The target is the ribosomal subunit interface protein.

Target sequence: MIFQVRTDNHIKNSAELGESIRATVEASIAPRFGDRLRRVEVYLEDMNAEKGGIDTRCSIEVHLAGRPAVAAHDDASDVDTAVDGAIEKVMRVLEHQLGKQEGRAGHTSAAGDEGL

Starting binder sequence: MEIEITSPEKLKKFLEILEEIEKVVSDEKDGYIIFNVRYSASPNRVENVYFYLNPDDPKQKAISERLEKELQ

Predicted structure:
């Protein structure tokens, strides 16, 4: 797998930041898709939004072997939150695609008293 | 291993090696050497590229030696 982190010039792209993001992405994606991970690209932008609490965008693109690339993004007030949100969104897209492949996931969970 | 590239000539060489890495990179991660290659793609853009090379694979070992020898 190739993992790439890109930043604009307003975000310090330190080795510590890159490793933290790599580890987080790998921990989230590899358990489900690790055999098929070819490339993950992460892009961080400082949106310079001083009001509204949004100043960082994280965009993630995931390349699985034998499938089209999948992308998602999230905006947040700090880098870590934006990264986590983008990972969550891209994972939902990937899981939804696989759920479609295994069959229609139209179950309604009314049971209620189990902690799923 | 961390490598920072500041010359255009070394950057061109790294991008060529990266194409070779893409052809041989494994999905397995245990026991692999992690590389971090850092470079400026433009004045406003910094790149960090991470990949794993298996030192037990002769092709991947040769690539790791090229990275250490030619880009540092």
């Amino acid at each position: 797998m190739i993992f790439q982190v890109r930043t604009d010039n307003h975000i310090k792209n330190s080795a510590e930041l890159g490793e933290s993001i790599r580890a987080t992405v790998e921990a989230s994606i590899a358990p489900r898709f690790g055999d098929r991970l070819r490339r993950v690209e992460v892009y961080l932008e400082d949106m310079n939004a001083e009001k509204g609490g949004i100043d960082t965008r994280c965009s993630i693109e995931v390349h699985l072997a034998g499938r089209p690339a999948v992308a998602a993004h999230d905006d947040a007030s700090d880098v870590d939150t934006a990264v986590d949100g983008a990972i969550e969104k891209v994972m939902r897209v990937l899981e939804h695609q696989l759920g479609k492949q295994e069959g229609r996931a139209g179950h309604t969970s009314a049971a209620g008293d189990e902690g799923l | 291993m961390e490598i920072e590239i500041t010359s255009p000539e070394k950057l061109k060489k790294f991008l060529e090696i990266l194409e070779e890495i893409e052809k041989v990179v494994s999905d397995e991660k245990d026991g692999y050497i992690i590389f971090n290659v850092r470079y400026s793609a433009s004045p406003n853009r910094v790149e960090n590229v991470y990949f794993y090379l298996n030192p037990d694979d002769p092709k991947q070992k040769a690539i790791s030696e090229r990275l250490e020898k030619e880009l540092q």

All structures and binding outcomes here are computational estimates, and none has been measured.

The first variant changes glutamate 2 to glutamine in the binder's first strand and aspartate 27 to leucine in a loop. The starting design, our initial template, has no reliable placement on the target, so neither old residue has contacts we can assign. The sequence containing both changes is predicted to bind more loosely. Its placement is also uncertain, which leaves the decline unexplained.

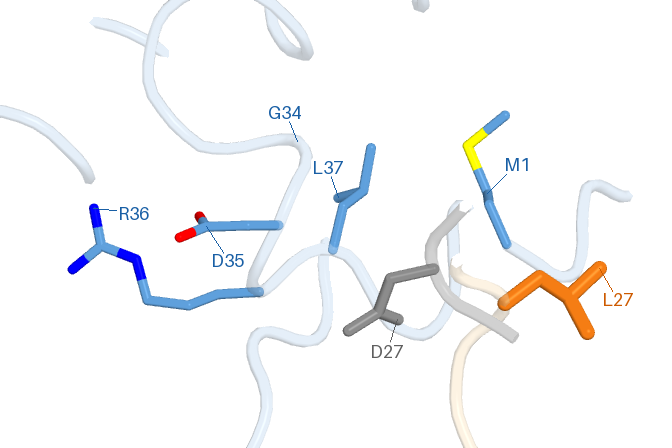
Aspartate 27 to leucine, with the old side chain gray, the new one orange, and target Met1 and Gly34 to Leu37 blue. In every panel, a dashed line is a polar contact in that particular model; the text follows the consensus of the predictions, so the two can differ.

Phenylalanine 51, in the binder's third strand and without defined partners, changes to tryptophan. The modelled grip on the target loosens. The larger ring may be harder to accommodate, but there is no trustworthy complex in which to check.

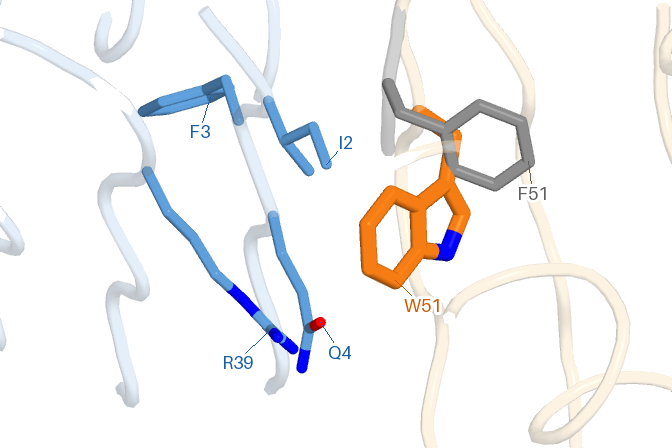
Phenylalanine 51 to tryptophan near target Ile2, Phe3, Gln4 and Arg39, with the old binder overlaid on the new pose.

In the binder's second helix, arginine 66, also without assignable contacts, changes to lysine. Predicted binding strength seems lower than for the template. The positive charge is conserved, and the still unresolved docking offers no reason for the loss.

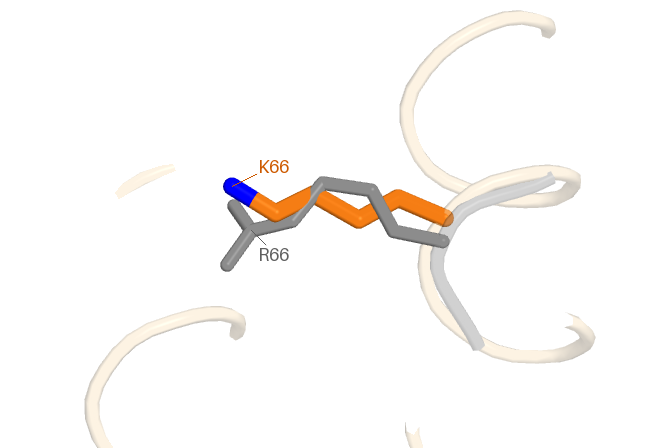
Arginine 66 to lysine, with the old binder overlaid on the new pose and no target residue near enough to draw.

Three changes come together at binder positions with no established partners: glutamate 22 to phenylalanine in the first helix, asparagine 36 to phenylalanine in the second strand, and glutamate 47 to aspartate in the third. The computed outcome for binding is a decline. No dependable pose emerges, and the three effects cannot be separated.

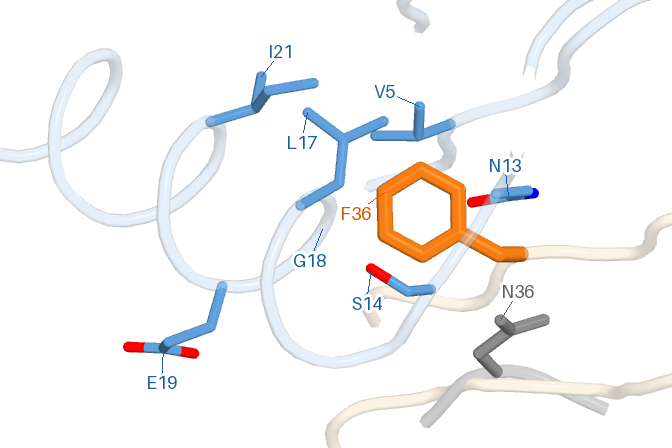
Asparagine 36 to phenylalanine near target Val5, Asn13, Leu17 and Ile21, with the old binder overlaid on the new pose.

Still on the unplaced starting design, isoleucine 34 and arginine 38 in the second strand both change to lysine, and asparagine 44 in a loop changes to leucine. This sequence is expected to bind more loosely. Again the model is too uncertain to say why.

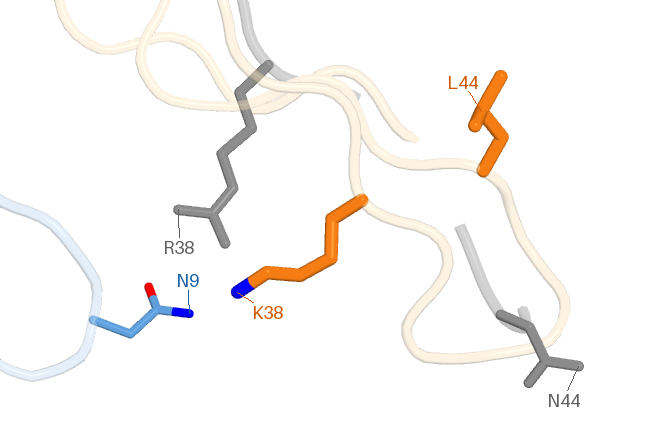
Asparagine 44 to leucine and arginine 38 to lysine with target Asn9, the old binder overlaid on the new pose.

The next variant changes the binder's aspartate 27 to serine and glutamate 47 to aspartate, neither having defined contacts beforehand. Its predicted grip tightens, and it becomes the template. Now there is an interface to read. Binder Ser27 hydrogen-bonds to the backbone of target Asp35 and Arg36 and rests against both, as well as Leu37. Binder Asp47 hydrogen-bonds to target Gln4 and lies against Arg6 in a salt bridge. Removing an acid near target Asp35 may ease repulsion, while the shorter acid at 47 may fit its partners better. Neither change earns sole credit, and Asp47 did not suffice alongside the two phenylalanines earlier.

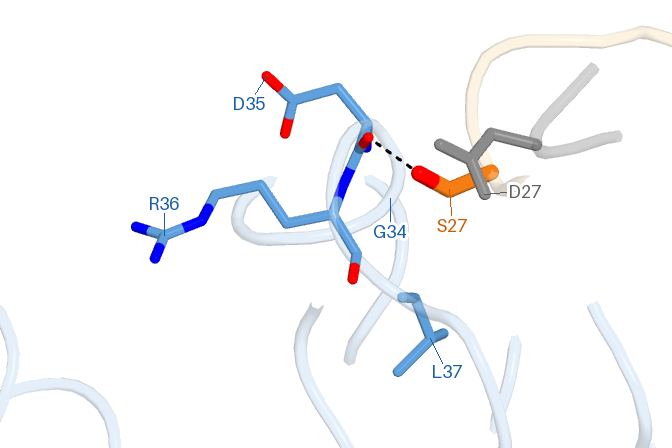
Aspartate 27 to serine beside target Gly34, Asp35, Arg36 and Leu37.

Serine 64, in the binder's second helix and without a consistent target contact, changes to alanine. Computed binding strength seems higher than for the template, so the change is kept. Ala64 has no steady partner either, and binder Ser27 no longer rests on target Arg36. The contacts do not explain the gain, though alanine's preference for helices might stabilize the fold.

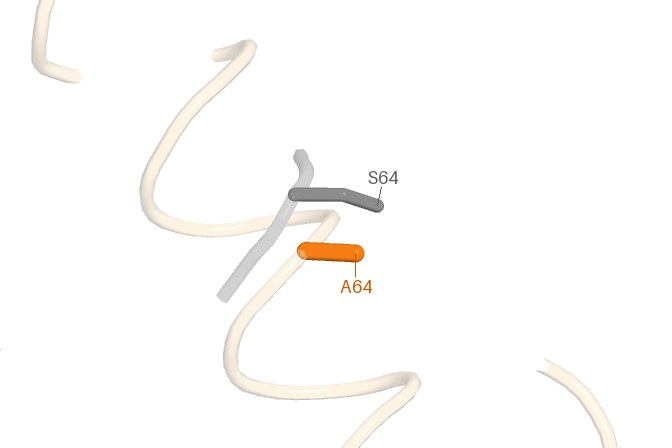
Serine 64 to alanine, with no target residue close enough to show.

Two changes are made to the binder: glutamate 22 to glutamine and aspartate 47 to tyrosine. Glu22 lies against target Ile2 and forms a salt bridge with Arg39, while Asp47 holds target Gln4 and Arg6. The predicted outcome is a steep decline in binding. The variant has no credible docking, plausibly because both acids that paired with these arginines are gone.

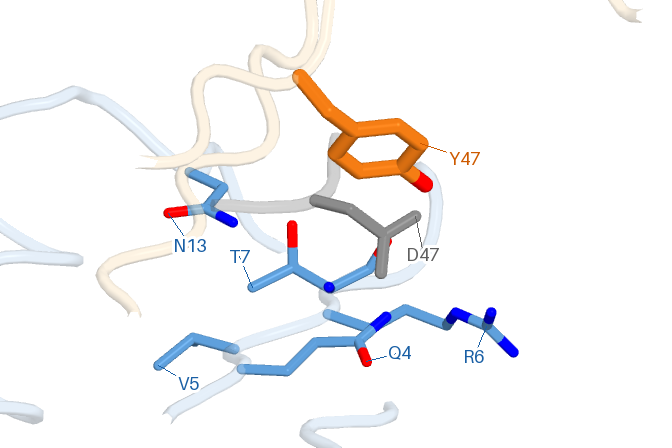
Aspartate 47 to tyrosine near target Gln4, Arg6 and Asn13, with the variant overlaid on the template's pose.

The binder's glutamate 22, partner of target Ile2 and Arg39, now changes alone to methionine. The resulting sequence is predicted to bind far more loosely, and its placement becomes unreliable. Methionine could offer a nonpolar surface to the isoleucine but has no charge for the arginine, suggesting that the salt bridge matters more.

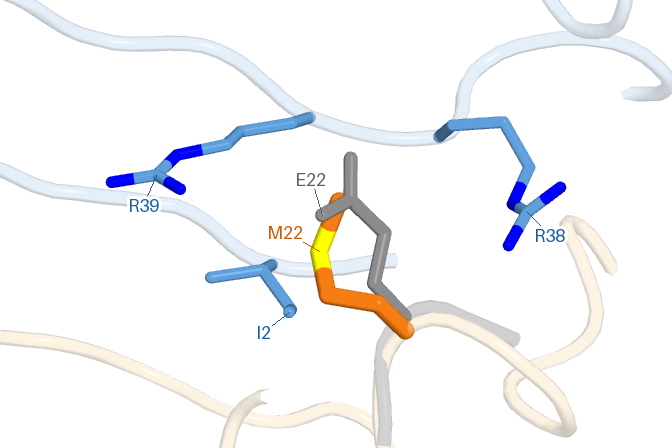
Glutamate 22 to methionine beside target Ile2, Arg38 and Arg39.

The binder's aspartate 47, which engages target Gln4 and Arg6, changes to serine. The modelled grip loosens sharply. Ser47 still hydrogen-bonds to Gln4, but the salt bridge and packing with Arg6 disappear, and binder Arg45 also stops leaning on that arginine. A hydrogen bond alone is apparently not enough here.

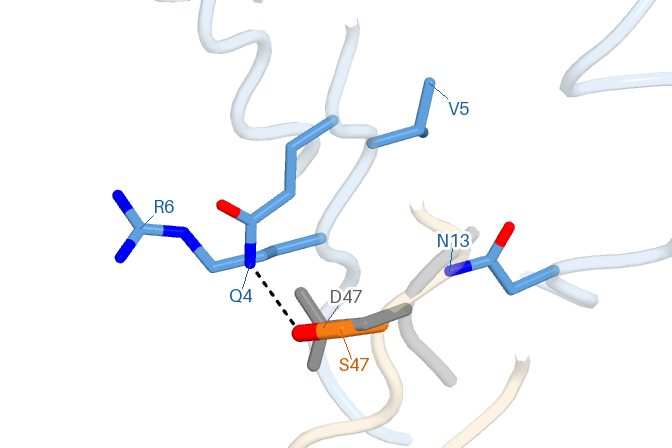
Aspartate 47 to serine beside target Gln4, Val5, Arg6 and Asn13.

Back in the binder's first helix, glutamate 22 changes to threonine, replacing the side chain that meets target Ile2 and Arg39. Predicted binding strength seems far lower than for the template. No reliable pose remains. Threonine is neutral, short and less comfortable in a helix, and the missing charge is a likely cause shared with methionine.

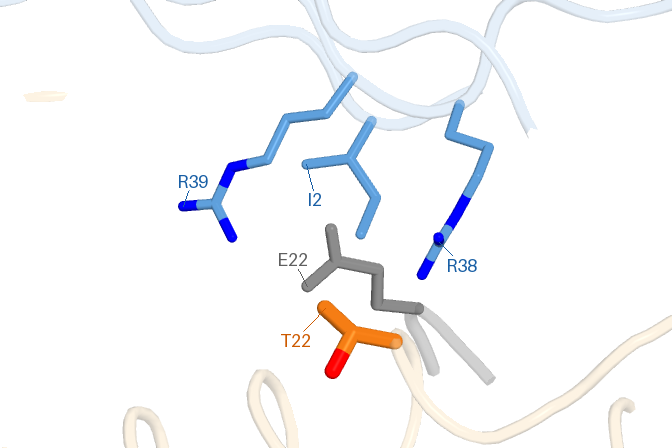
Glutamate 22 to threonine near target Ile2, Arg38 and Arg39, with the variant overlaid on the template's pose.

One change is made in a binder loop: serine 27 to leucine. In the current template the serine sits against target Gly34. The computed outcome is a large decline in binding. Leu27 contacts target Met1 instead, and binder Lys29 loses its salt bridge to target Glu26. The bulky nonpolar side chain probably shifts the loop, and it also featured in the weaker first variant.

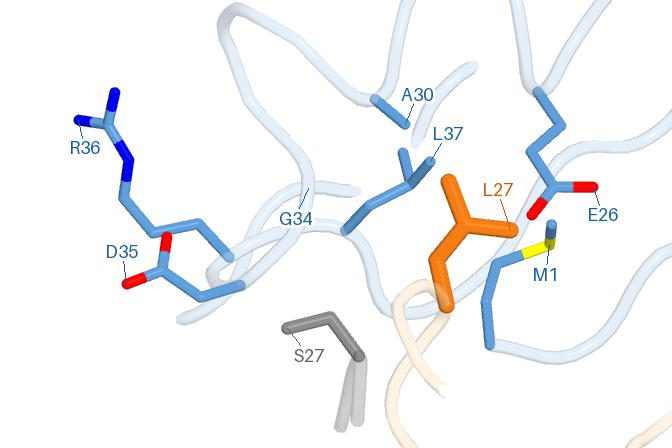
Serine 27 to leucine among target Met1, Glu26, Ala30 and Gly34 to Leu37.

The next variant changes valine 25 to alanine and asparagine 44 to aspartate, both in binder loops, and isoleucine 34 to tyrosine in the second strand. Val25 grazes target Met1, Ile34 grazes target Arg22, and Asn44 lies against target Asn9, sharing a backbone hydrogen bond. This sequence is predicted to bind more tightly and becomes the template. The new contacts are all faint: Ala25 with target Met1, Tyr34 with target Glu19 and Arg22, and Asp44 with target Thr7, Asp8 and Asn9. With the backbone bond lost, they do not account for the improvement.

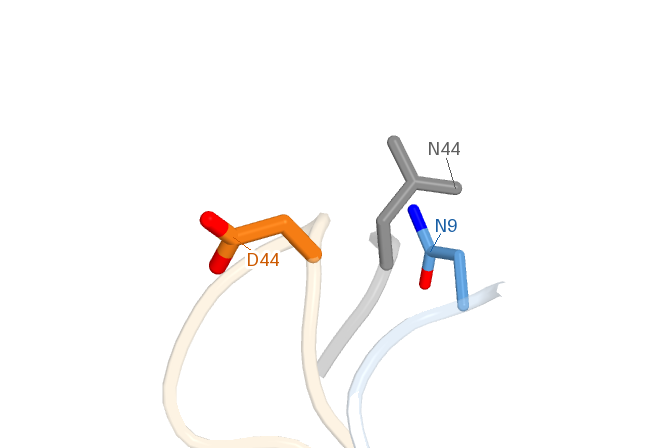
Asparagine 44 to aspartate near target Asn9, with the old binder overlaid on the new pose.

Four binder changes follow: isoleucine 21 to methionine, phenylalanine 35 to tyrosine, aspartate 44 to asparagine, and tyrosine 52 to arginine. Ile21, in the first helix, rests on target Ile2, and Phe35, in the second strand, has no regular partner. Asp44 skims target Thr7 to Asn9, while Tyr52, in the third strand, brushes target Arg22. The modelled grip tightens, and all four are carried forward.

Met21 keeps the Ile2 contact, and neither Tyr35 nor Arg52 steadily touches the target. Asn44 recovers its backbone bond to Asn9 and adds a further hydrogen bond to it. Binder Glu22 leaves target Ile2 and gains hydrogen bonds with Arg38 and His63, while binder Tyr50 leaves target Gly18. The added polar contacts may explain the gain, and a neutral amide may sit better near target Asp8, but no single change is isolated.

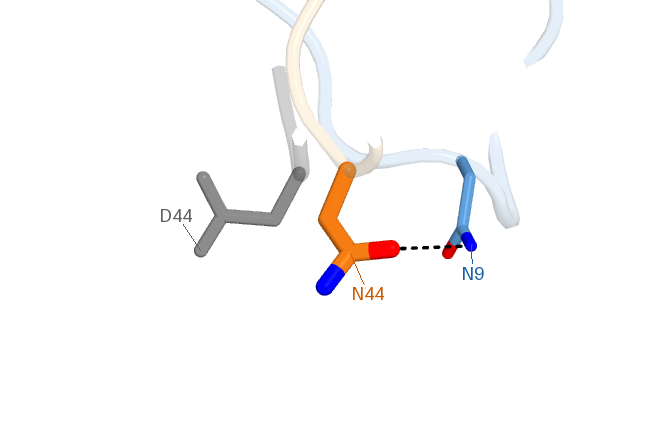
Aspartate 44 to asparagine beside target Asn9.

Valine 24 changes to tyrosine in a binder loop, together with arginine 45 to tryptophan and valine 46 to tyrosine in the third strand. Val24 just reaches target Arg38, Arg45 lies against target Arg6 despite their like charges, and Val46 makes backbone hydrogen bonds with target Thr7 and Asn13. Expected binding strength is far lower than for the template. Tyr24 finds no stable partner, Trp45 spreads over target Arg6, Thr7, Asp8 and Glu45, and Tyr46 keeps the valine's contacts. Meanwhile binder Met21 leaves target Ile2, and binder Glu22 loses its bond to Arg38 and its packing against His63. The added bulk may unseat the first helix.

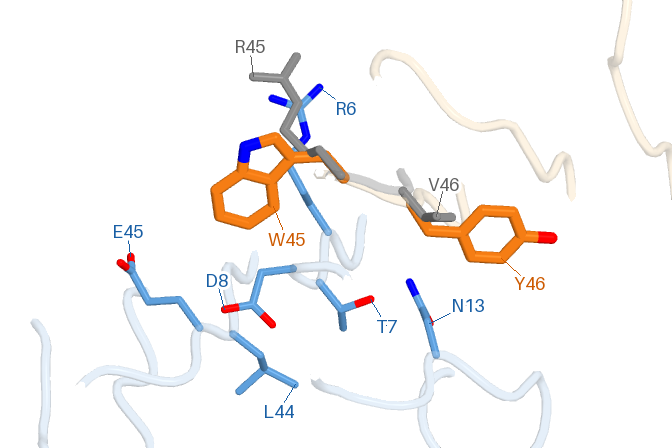
Valine 46 to tyrosine and arginine 45 to tryptophan near target Arg6, Thr7, Asp8, Asn13 and Glu45.

The binder next takes glutamate 22 to glutamine and aspartate 47 to glutamate. Glu22 engages target Arg38, Arg39 and His63, and Asp47 engages target Gln4 and Arg6. The predicted outcome is a large drop in binding. Gln22 keeps the backbone bond to Arg38 and touches target Ile2, but gives up Arg39 and His63. Glu47 still reaches Gln4 and Arg6, without the salt bridge. Losing both ion pairs is the likely cost.

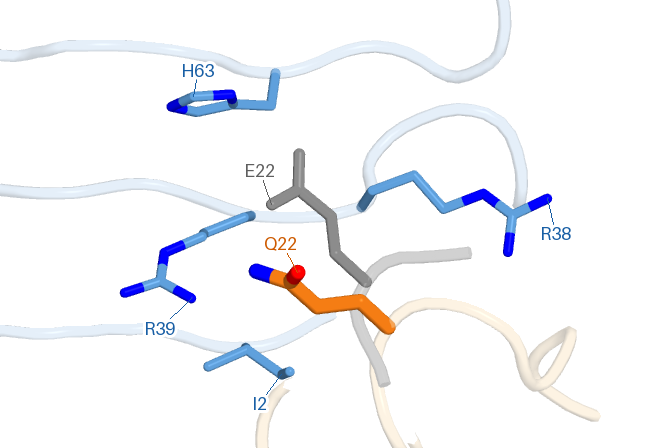
Glutamate 22 to glutamine beside target Ile2, Arg38, Arg39 and His63.

Another variant changes the binder's glutamate 22 to tyrosine and lysine 59 to glutamate. The first sits among target Arg38, Arg39 and His63, while the other, in the second helix, has no persistent target contact. This sequence is computed to bind much more loosely, and it cannot be placed with confidence. Another neutral residue at 22 is the natural suspect, although Glu59 may contribute.

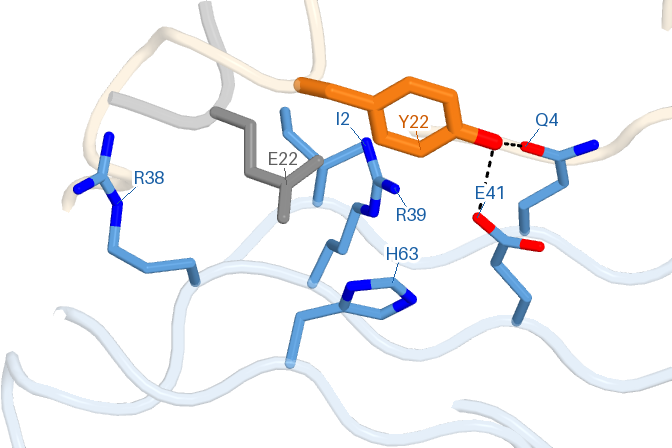
Glutamate 22 to tyrosine among target Ile2, Gln4, Arg38, Arg39, Glu41 and His63.

The binder's glutamate 22, with those same partners, changes to aspartate, and valine 46, which meets target Thr7 and Asn13, changes to serine. The predicted grip loosens greatly. Ser46 preserves the valine's contacts, but Asp22 only brushes target Ile2, Arg38 and Arg39, and binder Met21 and Lys23 lose their holds on Ile2 and Arg38. Aspartate seems too short to form the salt bridge, though serine's weaker preference for strands could also matter.

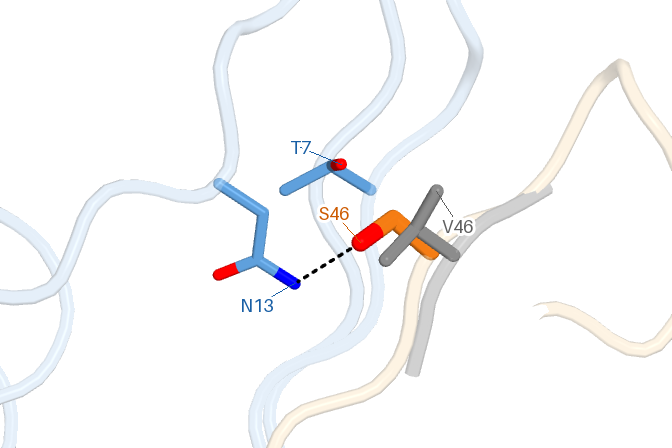
Valine 46 to serine beside target Thr7 and Asn13.

The binder's aspartate 47, paired with target Gln4 and Arg6, changes on its own to glutamate. Modelled binding strength seems far lower than for the template. Glu47 keeps both the hydrogen bond and the salt bridge, yet binder Arg45 comes off target Arg6, and binder Glu22 loses target His63. The extra methylene may force a shift that is felt across the interface.

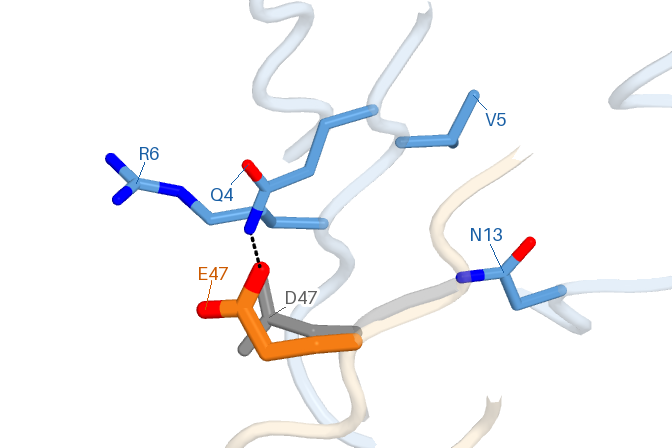
Aspartate 47 to glutamate beside target Gln4, Val5, Arg6 and Asn13.

The best design overall is the template produced by the four-change variant, with a confidently modelled interface and far better predicted binding than the start. It differs from the start by Met21, Ala25, Ser27, Tyr34, Tyr35, Asp47, Arg52 and Ala64.

Final binder sequence: MEIEITSPEKLKKFLEILEEMEKVASSEKDGYIYYNVRYSASPNRVDNVYFRLNPDDPKQKAIAERLEKELQ

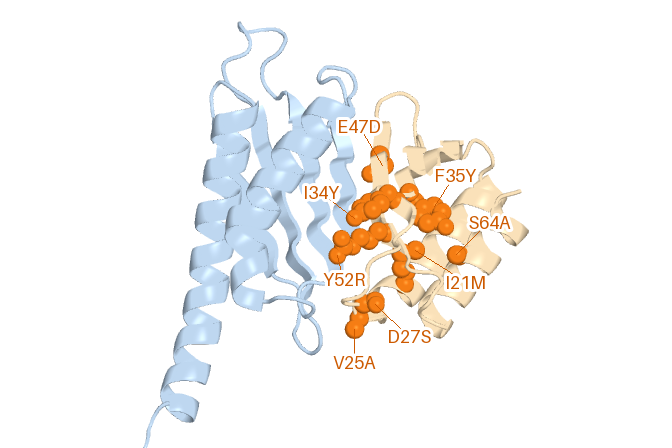
The final complex, with the target pale blue, the binder pale orange, and side chains that differ from the start as orange spheres.

The predictions favor a binder that lays a strand alongside the target's first strand. Binder Asn44, Val46, Asn48 and Tyr50 pair backbone to backbone with target Asn9, Thr7, Val5 and Phe3, respectively. Nonpolar side chains at binder Leu18, Met21 and Phe51 gather around target Ile2, while binder Arg38 and Asn48 hydrogen-bond with target Asn13, and binder Tyr39 with target Gln4.

The clearest preference is for two acids of particular lengths: glutamate at binder position 22, reaching target Arg39 and His63, and aspartate at 47, meeting target Gln4 and Arg6. The predictions also favor a small polar residue at binder position 27, alanine at 64 and, less certainly, asparagine at 44. They argue against neutralizing either acid, exchanging one acid for the other, or putting leucine at 27. Large aromatics at 24, 45 and 46 together are also best avoided, since the extra surface they cover appears to come at the expense of the first helix's contacts.